# Tuning a minibinder against a Leptospira peptidase C39-like protein

The target is a peptidase C39-like family protein from Leptospira, possibly just one domain of it.

Target sequence: MQADHAGATPRDPSKQMVDDMLSTALGKGILNRNNHTSGGTELQTYDGNEMLNKEYGLTQHMLNKQEGLSFNDKKAAIQQAIQNGHIVNAGGTFNVAGVGAHRNAIVGYDSKGWIVFDPYGDANTKGYKGNGMFAHYEYGKFNLGGNQAYYVTKD

The site combines a helical stretch, strand residues and several loops, mixing hydrophobic and polar side chains. A three-helix minibinder of 71 residues lies across it.

Starting binder sequence: GLSPEERREALKEYIRQIFVPLALEIKEETGMTVDEQLEHMKKIKEENPELDVDLMLEVVERMKNIVDAAQ

Modelled complex:
């Protein structure tokens, strides 16, 4: 059994966690009305999410960032993180209403593929119509895990 | 322990927490403003009415509410 990742708690206990995190992201310049950084900084989403996670006592661990990694290397790194009880934020290429790039939370795997929380639905279904909670994506499909991935741990 | 209903609600809250970094990364990957990302998510739902994006749409709506309140 994979150990569950412990959720963070709000910094402001009067807020729901989603609102607390988004307010923190706004205050740190990770979130603004325009795109990622309106102030001209080079703060990218991965760096911004690292900063956000630090505010909640979480350390972000990047996977698959080296050049030249094979598909099997990238797969094994994600599988090892899951075996260690982590949830992995991983990117893929999906064909949903013109949006190509899309990220999922990988929560498990089996001999044939990843088990994910996909916020758009189940990509195996026509038009993403199926429920994306615990969707199963075969290895190599949608290039899932072929981009940079990461997990977080509590400090 | 928790009742089955309480466990389901706790799972939903945990999923919402996971979706915050996903929404921020989608925004960054597409280069969209918050207003554009919200309109894009609404269009996806309208054009694909059976697509289950309600939890992510909620997170993006909260993103817009927070940036609007800051102006």
């Amino acid at each position: 059994m994979q150990a569950d990742h412990a959720g963070a708690t709000p910094r402001d206990p009067s807020k729901q966690m989603v609102d607390d995190m988004l307010s923190t992201a706004l205050g740190k310049g990770i979130l603004n009305r325009n795109n990622h950084t309106s102030g001209g900084t080079e703060l990218q989403t991965y760096d911004g999410n690292e900063m956000l996670n630090k505010e909640y006592g979480l350390t972000q661990h990047m996977l698959n960032k080296q050049e030249g990694l094979s598909f099997n290397d990238k797969k094994a790194a994600i599988q090892q993180a899951i075996q260690n009880g982590h949830i992995v934020n991983a990117g893929g290429t999906f064909n949903v209403a013109g949006v190509g790039a899309h990220r999922n939370a990988i929560v498990g795997y089996d001999s044939k593929g990843w088990i994910v929380f996909d916020p758009y639905g189940d990509a195996n279904t026509k038009g993403y119509k199926g429920n994306g909670m615990f969707a199963h994506y075969e290895y190599g499909k949608f290039n899932l895990g072929g981009n940079q991935a990461y997990y977080v741990t509590k400090d | 322990g928790l009742s089955p209903e309480e466990r389901r609600e706790a799972l939903k809250e945990y999923i919402r927490q996971i979706f915050v970094p996903l929404a921020l990364e989608i925004k960054e990957e597409t280069g969209m403003t918050v207003d554009e990302q919200l309109e894009h998510m609404k269009k996806i739902k309208e054009e694909n009415p059976e697509l289950d994006v309600d939890l992510m749409l909620e997170v993006v709506e909260r993103m817009k509410n927070i940036v609007d309140a800051a102006q």

All structures and changes in binding described here are computed predictions, not measurements. Each design mutates the binder and is compared with the baseline, the best design so far.

## Design 1: Glu25Lys + Arg62Thr + Lys64Arg

Binder Glu25, in helix 1, hydrogen-bonds to target Asn49, Asn89 and Tyr150 and salt-bridges to Arg103. In helix 3, Arg62 pairs with target Asp19, while Lys64 sits near the like-charged target Arg33.

Together the mutations are expected to hurt badly. No reliable binding pose emerges. Reversing the charge beside target Arg103 and removing Asp19's partner are both plausible causes.

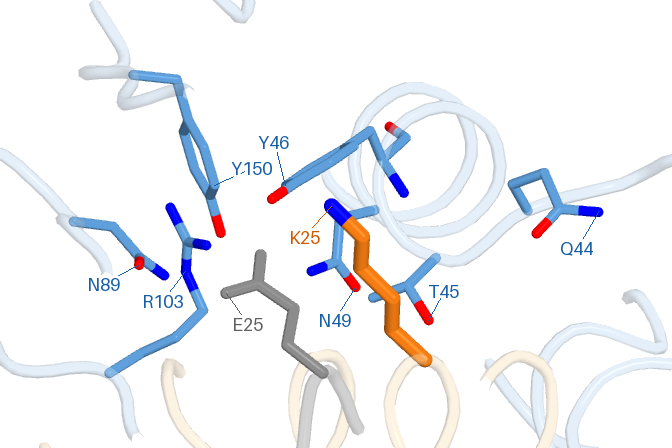
Glu25Lys, overlaid on the baseline pose near target Asn49, Asn89, Arg103 and Tyr150, with the old side chain gray, the new one orange and target residues blue. The close-ups each come from a single predicted structure, whose polar contacts are dashed; the text goes by what most predictions agree on, which may be fewer bonds.

## Design 2: Leu22Phe + Leu51Asp + Met63Leu

Binder Leu22 rests against target Arg103, Asn104 and Pro119, and loop residue Leu51 against target Tyr120 and Tyr128. Met63, in helix 3, touches target Leu22 and Leu31.

This combination is expected to hurt severely, and its placement is uncertain. Phenylalanine may crowd its site, or aspartate may suit the aromatic neighbours poorly.

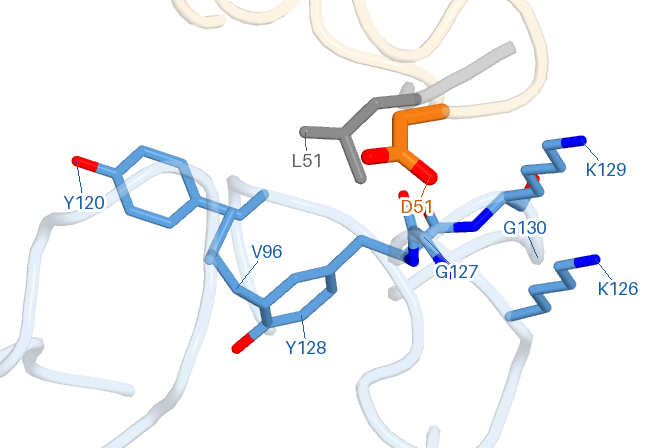
Leu51Asp, overlaid on the baseline pose near target Tyr120 and Tyr128.

## Design 3: Ile44Arg

In binder helix 2, Ile44 only grazes target Ala97 and Tyr120.

Arginine here is expected to hurt. With no dependable pose, the contacts offer little explanation, though a long charged side chain may fit this uncharged spot poorly.

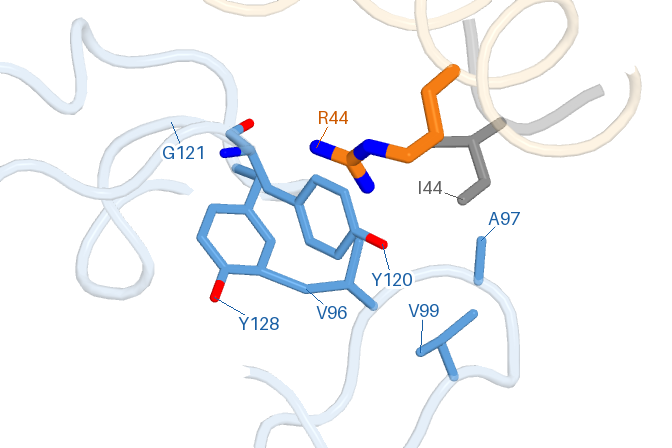
Ile44Arg, overlaid on the baseline pose near target Ala97 and Tyr120.

## Design 4: Phe19Tyr + Glu25Trp + Arg62Glu

Binder Phe19, in helix 1, lies against target Pro119 and Met133. Glu25 and Arg62 form salt bridges with target Arg103 and Asp19, respectively.

The trio is expected to hurt greatly. The binder finds no convincing position. Tryptophan cannot reproduce a carboxylate's hydrogen bonds, and glutamate could repel target Asp19, but neither effect is isolated.

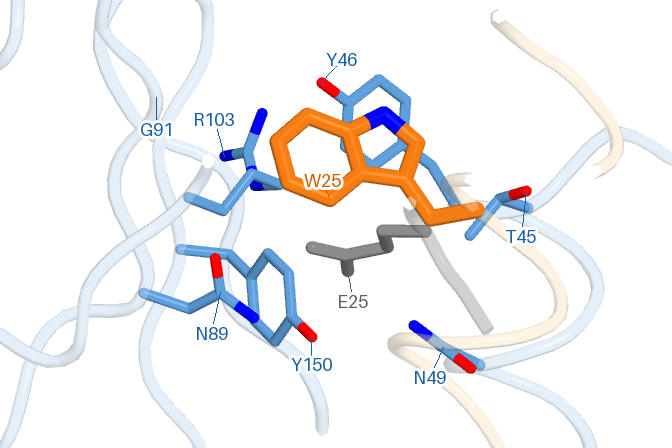
Glu25Trp, overlaid on the baseline pose near target Asn49, Asn89, Arg103 and Tyr150.

## Design 5: Met56Ser

Met56 reaches from binder helix 3 to target Pro119.

This mutation alone is expected to hurt substantially, leaving the pose unresolved. Small, polar serine probably cannot fill the space that methionine occupies against the proline ring.

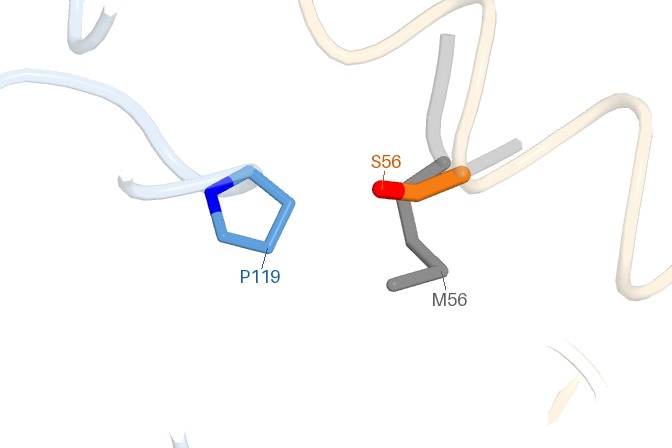
Met56Ser, overlaid on the baseline pose beside target Pro119.

## Design 6: Thr33Asn + Leu51Asp + Ile66Phe

In the binder's loops, Thr33 touches target Asn34, and Leu51 meets Tyr120 and Tyr128. Ile66, in helix 3, contacts target Asp19, Leu22 and Leu26.

These changes are expected to hurt heavily. No trustworthy pose results. Leu51Asp is again a suspect, although phenylalanine could also be too bulky beside the target helix.

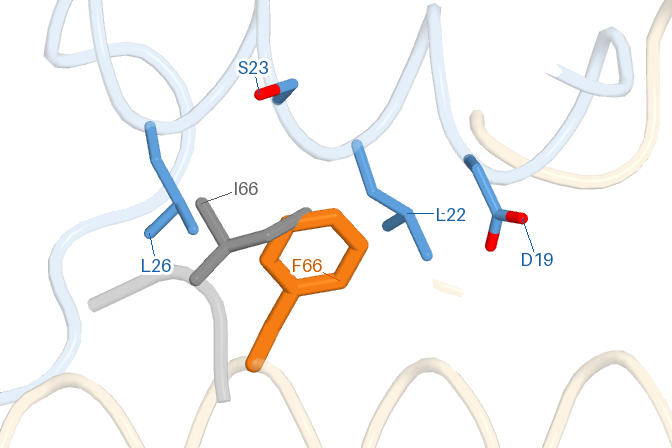
Ile66Phe with target Asp19, Leu22 and Leu26.

## Design 7: Lys27Tyr + Asp35Tyr + Glu50Asp

Binder Lys27, in helix 1, touches target Leu31 and Asn35 and hydrogen-bonds to the Asn34 backbone. Asp35, in helix 2, pairs with target Arg33, and loop residue Glu50 contacts target Lys129.

The set is expected to hurt. Its contacts cannot be read reliably, but losing the salt bridge or lysine's backbone hydrogen bond could contribute.

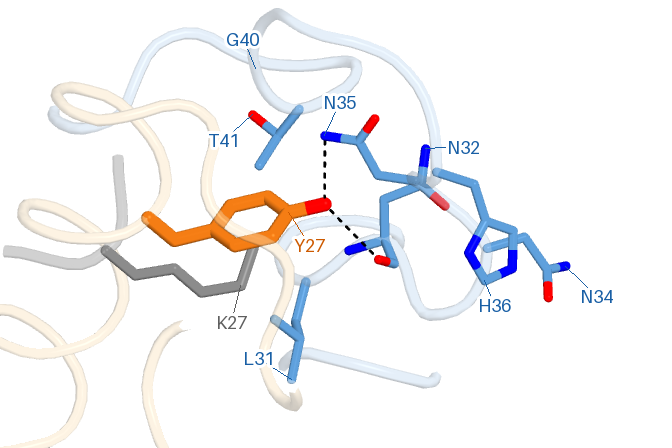
Lys27Tyr with target Leu31, Asn34 and Asn35.

## Design 8: Lys27Glu + Glu50Met + Met63Lys

Binder Lys27 faces the target loop around Asn34, Glu50 adjoins target Lys129, and Met63 rests on target Leu22 and Leu31.

Changing all three is expected to hurt, with no settled pose. Glutamate cannot donate lysine's hydrogen bond, and the new lysine would bring charge to a hydrophobic patch. Either might matter.

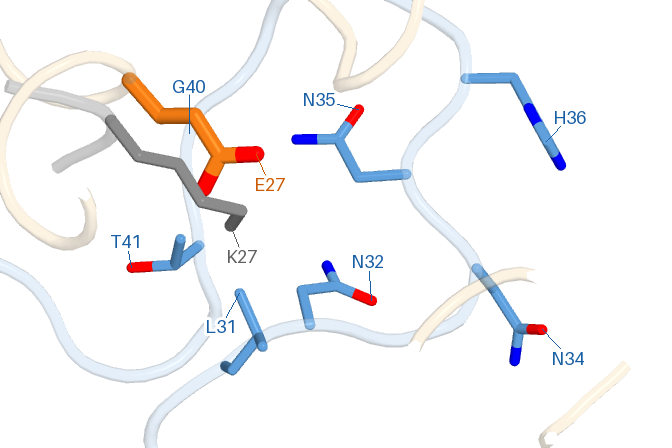
Lys27Glu with target Leu31, Asn34 and Asn35.

## Design 9: Arg62Gln

Besides pairing with target Asp19, binder Arg62 hydrogen-bonds to target Gln16 and leans on Val18.

Glutamine is expected to hurt considerably. The pose becomes unreliable. Glutamine can still hydrogen-bond, so arginine's charge and reach probably matter, consistent with designs 1 and 4.

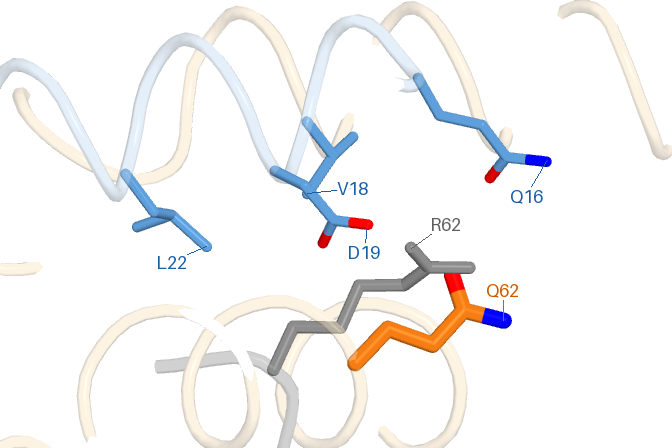
Arg62Gln, overlaid on the baseline pose near target Gln16, Val18 and Asp19.

## Design 10: Pro21Thr + Leu24Ser + Met63Trp

In binder helix 1, Pro21 touches target Asn49 and Leu24 touches target Leu31. Met63 meets that same leucine and target Leu22.

The combined change is expected to hurt a great deal. No clear pose emerges. Shrinking one of Leu31's partners while enlarging another may spoil the packing.

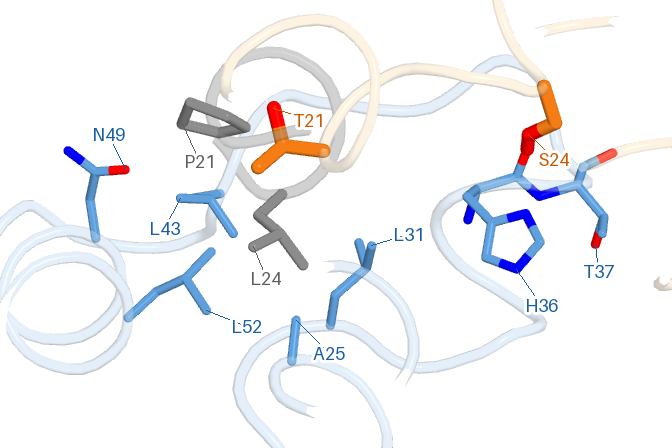
Pro21Thr + Leu24Ser with target Leu31 and Asn49.

## Design 11: Met63Trp

Only binder Met63, lying against target Leu22 and Leu31, changes here.

Even alone, tryptophan is expected to hurt badly. The pose is again uncertain. A rigid indole probably fits these leucines less well than flexible methionine, which could suffice to explain design 10.

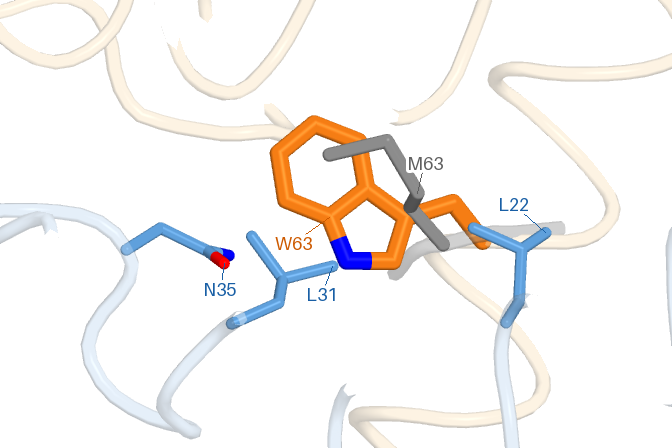
Met63Trp with target Leu22, Leu31 and Asn35.

## Design 12: Leu51Ile

Binder Leu51 nestles against target Tyr120 and Tyr128.

Swapping it for its isomer is expected to hurt, and no firm pose is found. Size and hydrophobicity are preserved, so shape is the likely issue: isoleucine branches closer to the backbone.

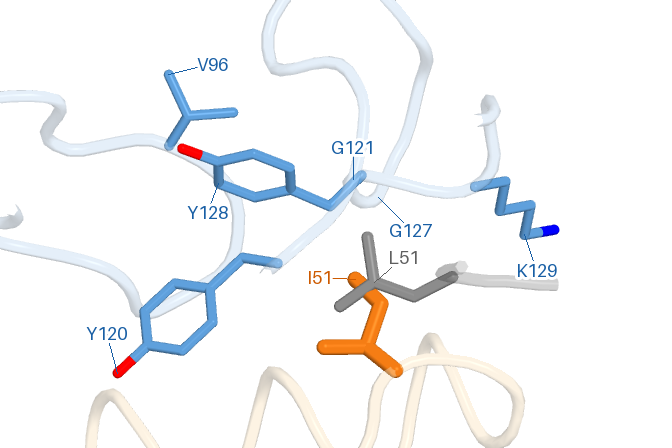
Leu51Ile with target Tyr120 and Tyr128.

## Design 13: Lys27Arg

Binder Lys27 lies along target Leu31 and Asn35, hydrogen-bonding to the backbone of Asn34.

Arginine is expected to help greatly. It hydrogen-bonds to the backbone of target Asn32 instead. Its longer side chain and broad guanidinium group may reach this loop with better geometry. This design becomes the baseline.

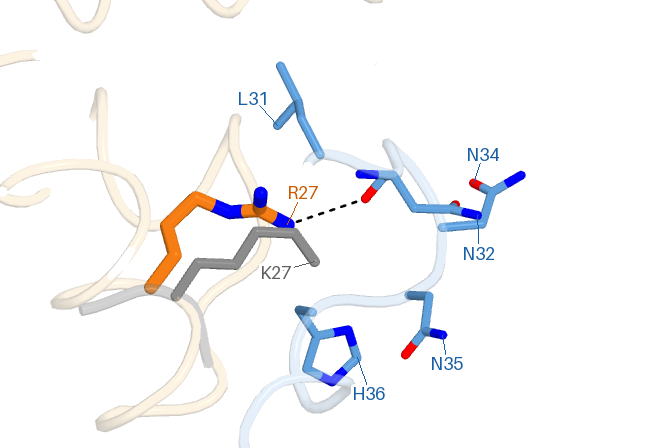
Lys27Arg with target Leu31, Asn32, Asn34 and Asn35.

## Design 14: Pro21Phe + Arg27Leu + His40Glu

In the new baseline, the backbone of binder Pro21 hydrogen-bonds to target Asn49, Arg27 bonds to target Asn32, and His40 in helix 2 touches target Tyr120.

The mutations are expected to make little difference overall. Phe21 contacts target Met21, Asn49, Leu52 and Asn53, Leu27 meets target Gly40 and Thr41, and Glu40 scarcely reaches Tyr120. Binder Gly31 and Met32 gain backbone hydrogen bonds to target Gly40.

These gains may offset the lost contacts, suggesting that Arg27 is replaceable when other positions change too. Design 13 remains the baseline.

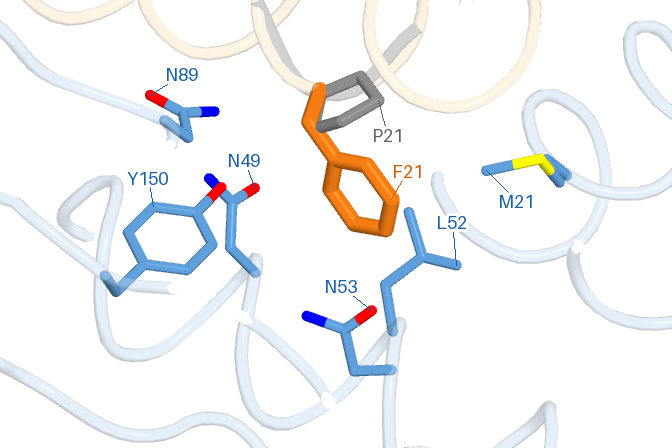
Pro21Phe with target Met21, Asn49, Leu52 and Asn53.

## Design 15: Glu25Asp + Asp52Pro + Ile66Val

Binder Glu25 engages target Asn49, Asn89, Tyr150 and Arg103. Loop residue Asp52 merely brushes target Asn131, and Ile66 contacts target Leu22 and Leu26.

This set is expected to help by a wide margin. Asp25 keeps the hydrogen bonds and touches target Tyr46 and Arg103, though without the salt bridge. Pro52 settles against target Gly132 and Met133, and Val66 retains the leucine contacts. Nearby, binder Asn48 gains a hydrogen bond to the target Lys129 backbone, and Glu50 meets target Asn131.

Proline may steady the loop, and the shorter acid may fit better, but their contributions cannot be separated. All three mutations join Arg27 in the baseline.

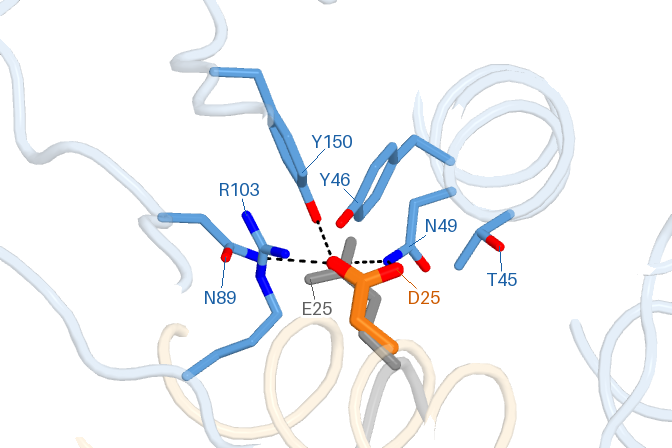
Glu25Asp with target Tyr46, Asn49, Asn89, Arg103 and Tyr150.

## Design 16: Glu13Ala

Glu13, in binder helix 1, makes only glancing contact with target Val18.

Alanine is expected to hurt markedly. It has no stable target contact, and the distant binder residues Asn48, Glu50 and Pro52 lose interactions, while others appear elsewhere. The binder may shift, but local contacts do not explain the size of the effect.

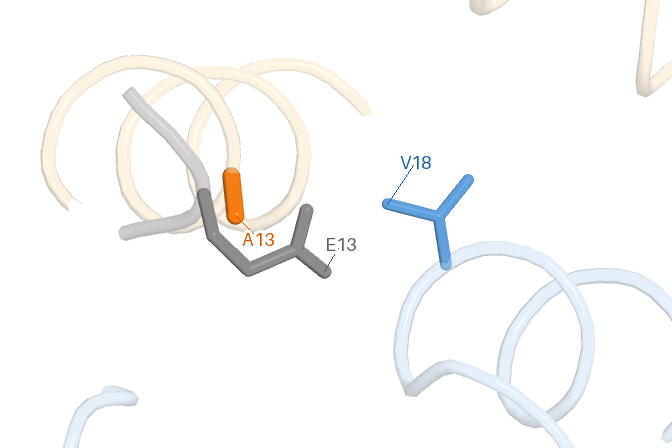
Glu13Ala beside target Val18.

## Design 17: Ile26Lys + Glu29Phe + Met63Trp

In helix 1, binder Ile26 touches target His102 and Arg103, while Glu29 salt-bridges to that arginine and hydrogen-bonds to target Tyr46. Met63 still meets target Leu22 and Leu31.

The three are expected to hurt severely, yielding no credible pose. Met63Trp is already unfavorable alone in design 11, and adding positive charge while removing an acid beside Arg103 may compound the problem.

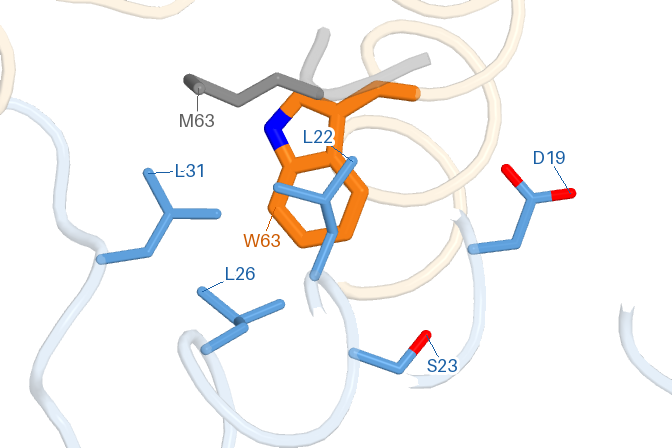
Met63Trp, overlaid on the baseline pose near target Leu22, Leu26 and Leu31.

## Design 18: Met56Leu

Binder Met56 still rests on target Pro119.

Leucine is expected to hurt sharply. It touches both Pro119 and Tyr120, while binder Ile26 loses contact with target Arg103. Taken with Met56Ser, this suggests that the position needs methionine's long, unbranched shape, beyond simple hydrophobicity.

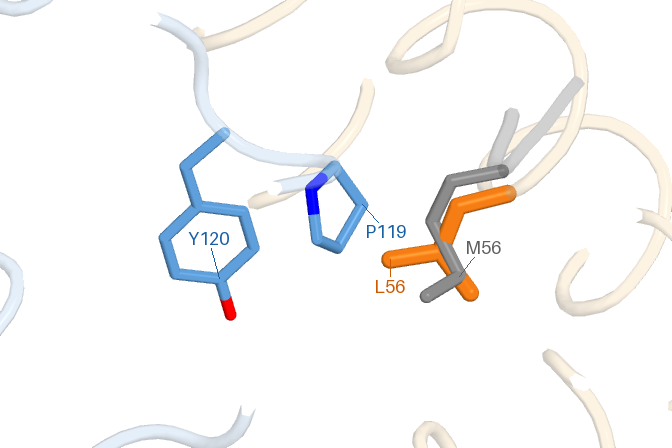
Met56Leu with target Pro119 and Tyr120.

## What this target wants from a binder

Design 15 is the best overall, carrying Glu25Asp + Lys27Arg + Asp52Pro + Ile66Val. These are expected to help greatly relative to the start, and the interface is confidently predicted.

Final binder sequence: GLSPEERREALKEYIRQIFVPLALDIREETGMTVDEQLEHMKKIKEENPELPVDLMLEVVERMKNVVDAAQ

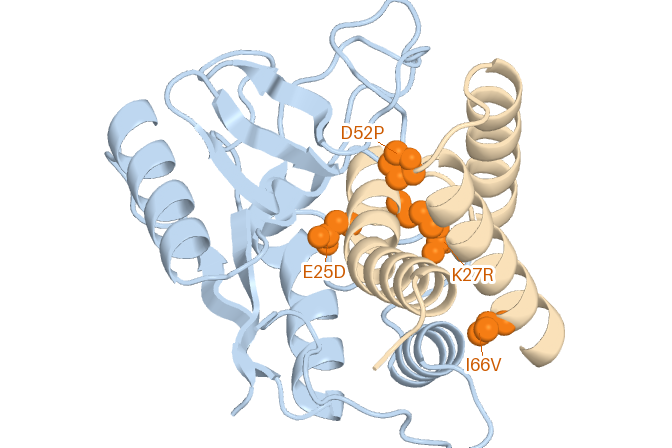
The final complex, with the target pale blue, the binder pale orange and side chains that differ from the start as orange spheres.

The predictions favor polar anchors matched to their partners. Binder Arg62 pairs with target Asp19, and Arg27 reaches the target Asn32 backbone. Asp25 hydrogen-bonds to target Asn49, Asn89 and Tyr150, while Glu29 pairs with target Arg103. Only the arginines are supported by single mutations.

They also favor closely fitted hydrophobic side chains: binder Met56 on target Pro119, Met63 and Val66 against the target's leucines, and Ile44 and Leu51 in the region of target Tyr120. Pro52 against target Met133 is favored as part of a combination.

The predictions argue against tryptophan at binder position 63, serine or leucine at 56, glutamine at 62, arginine at 44, isoleucine at 51 and alanine at 13. Designs that remove the acid at 25 also fare badly, though always with other mutations present. Neither a conservative swap nor a lightly touching position can be assumed safe.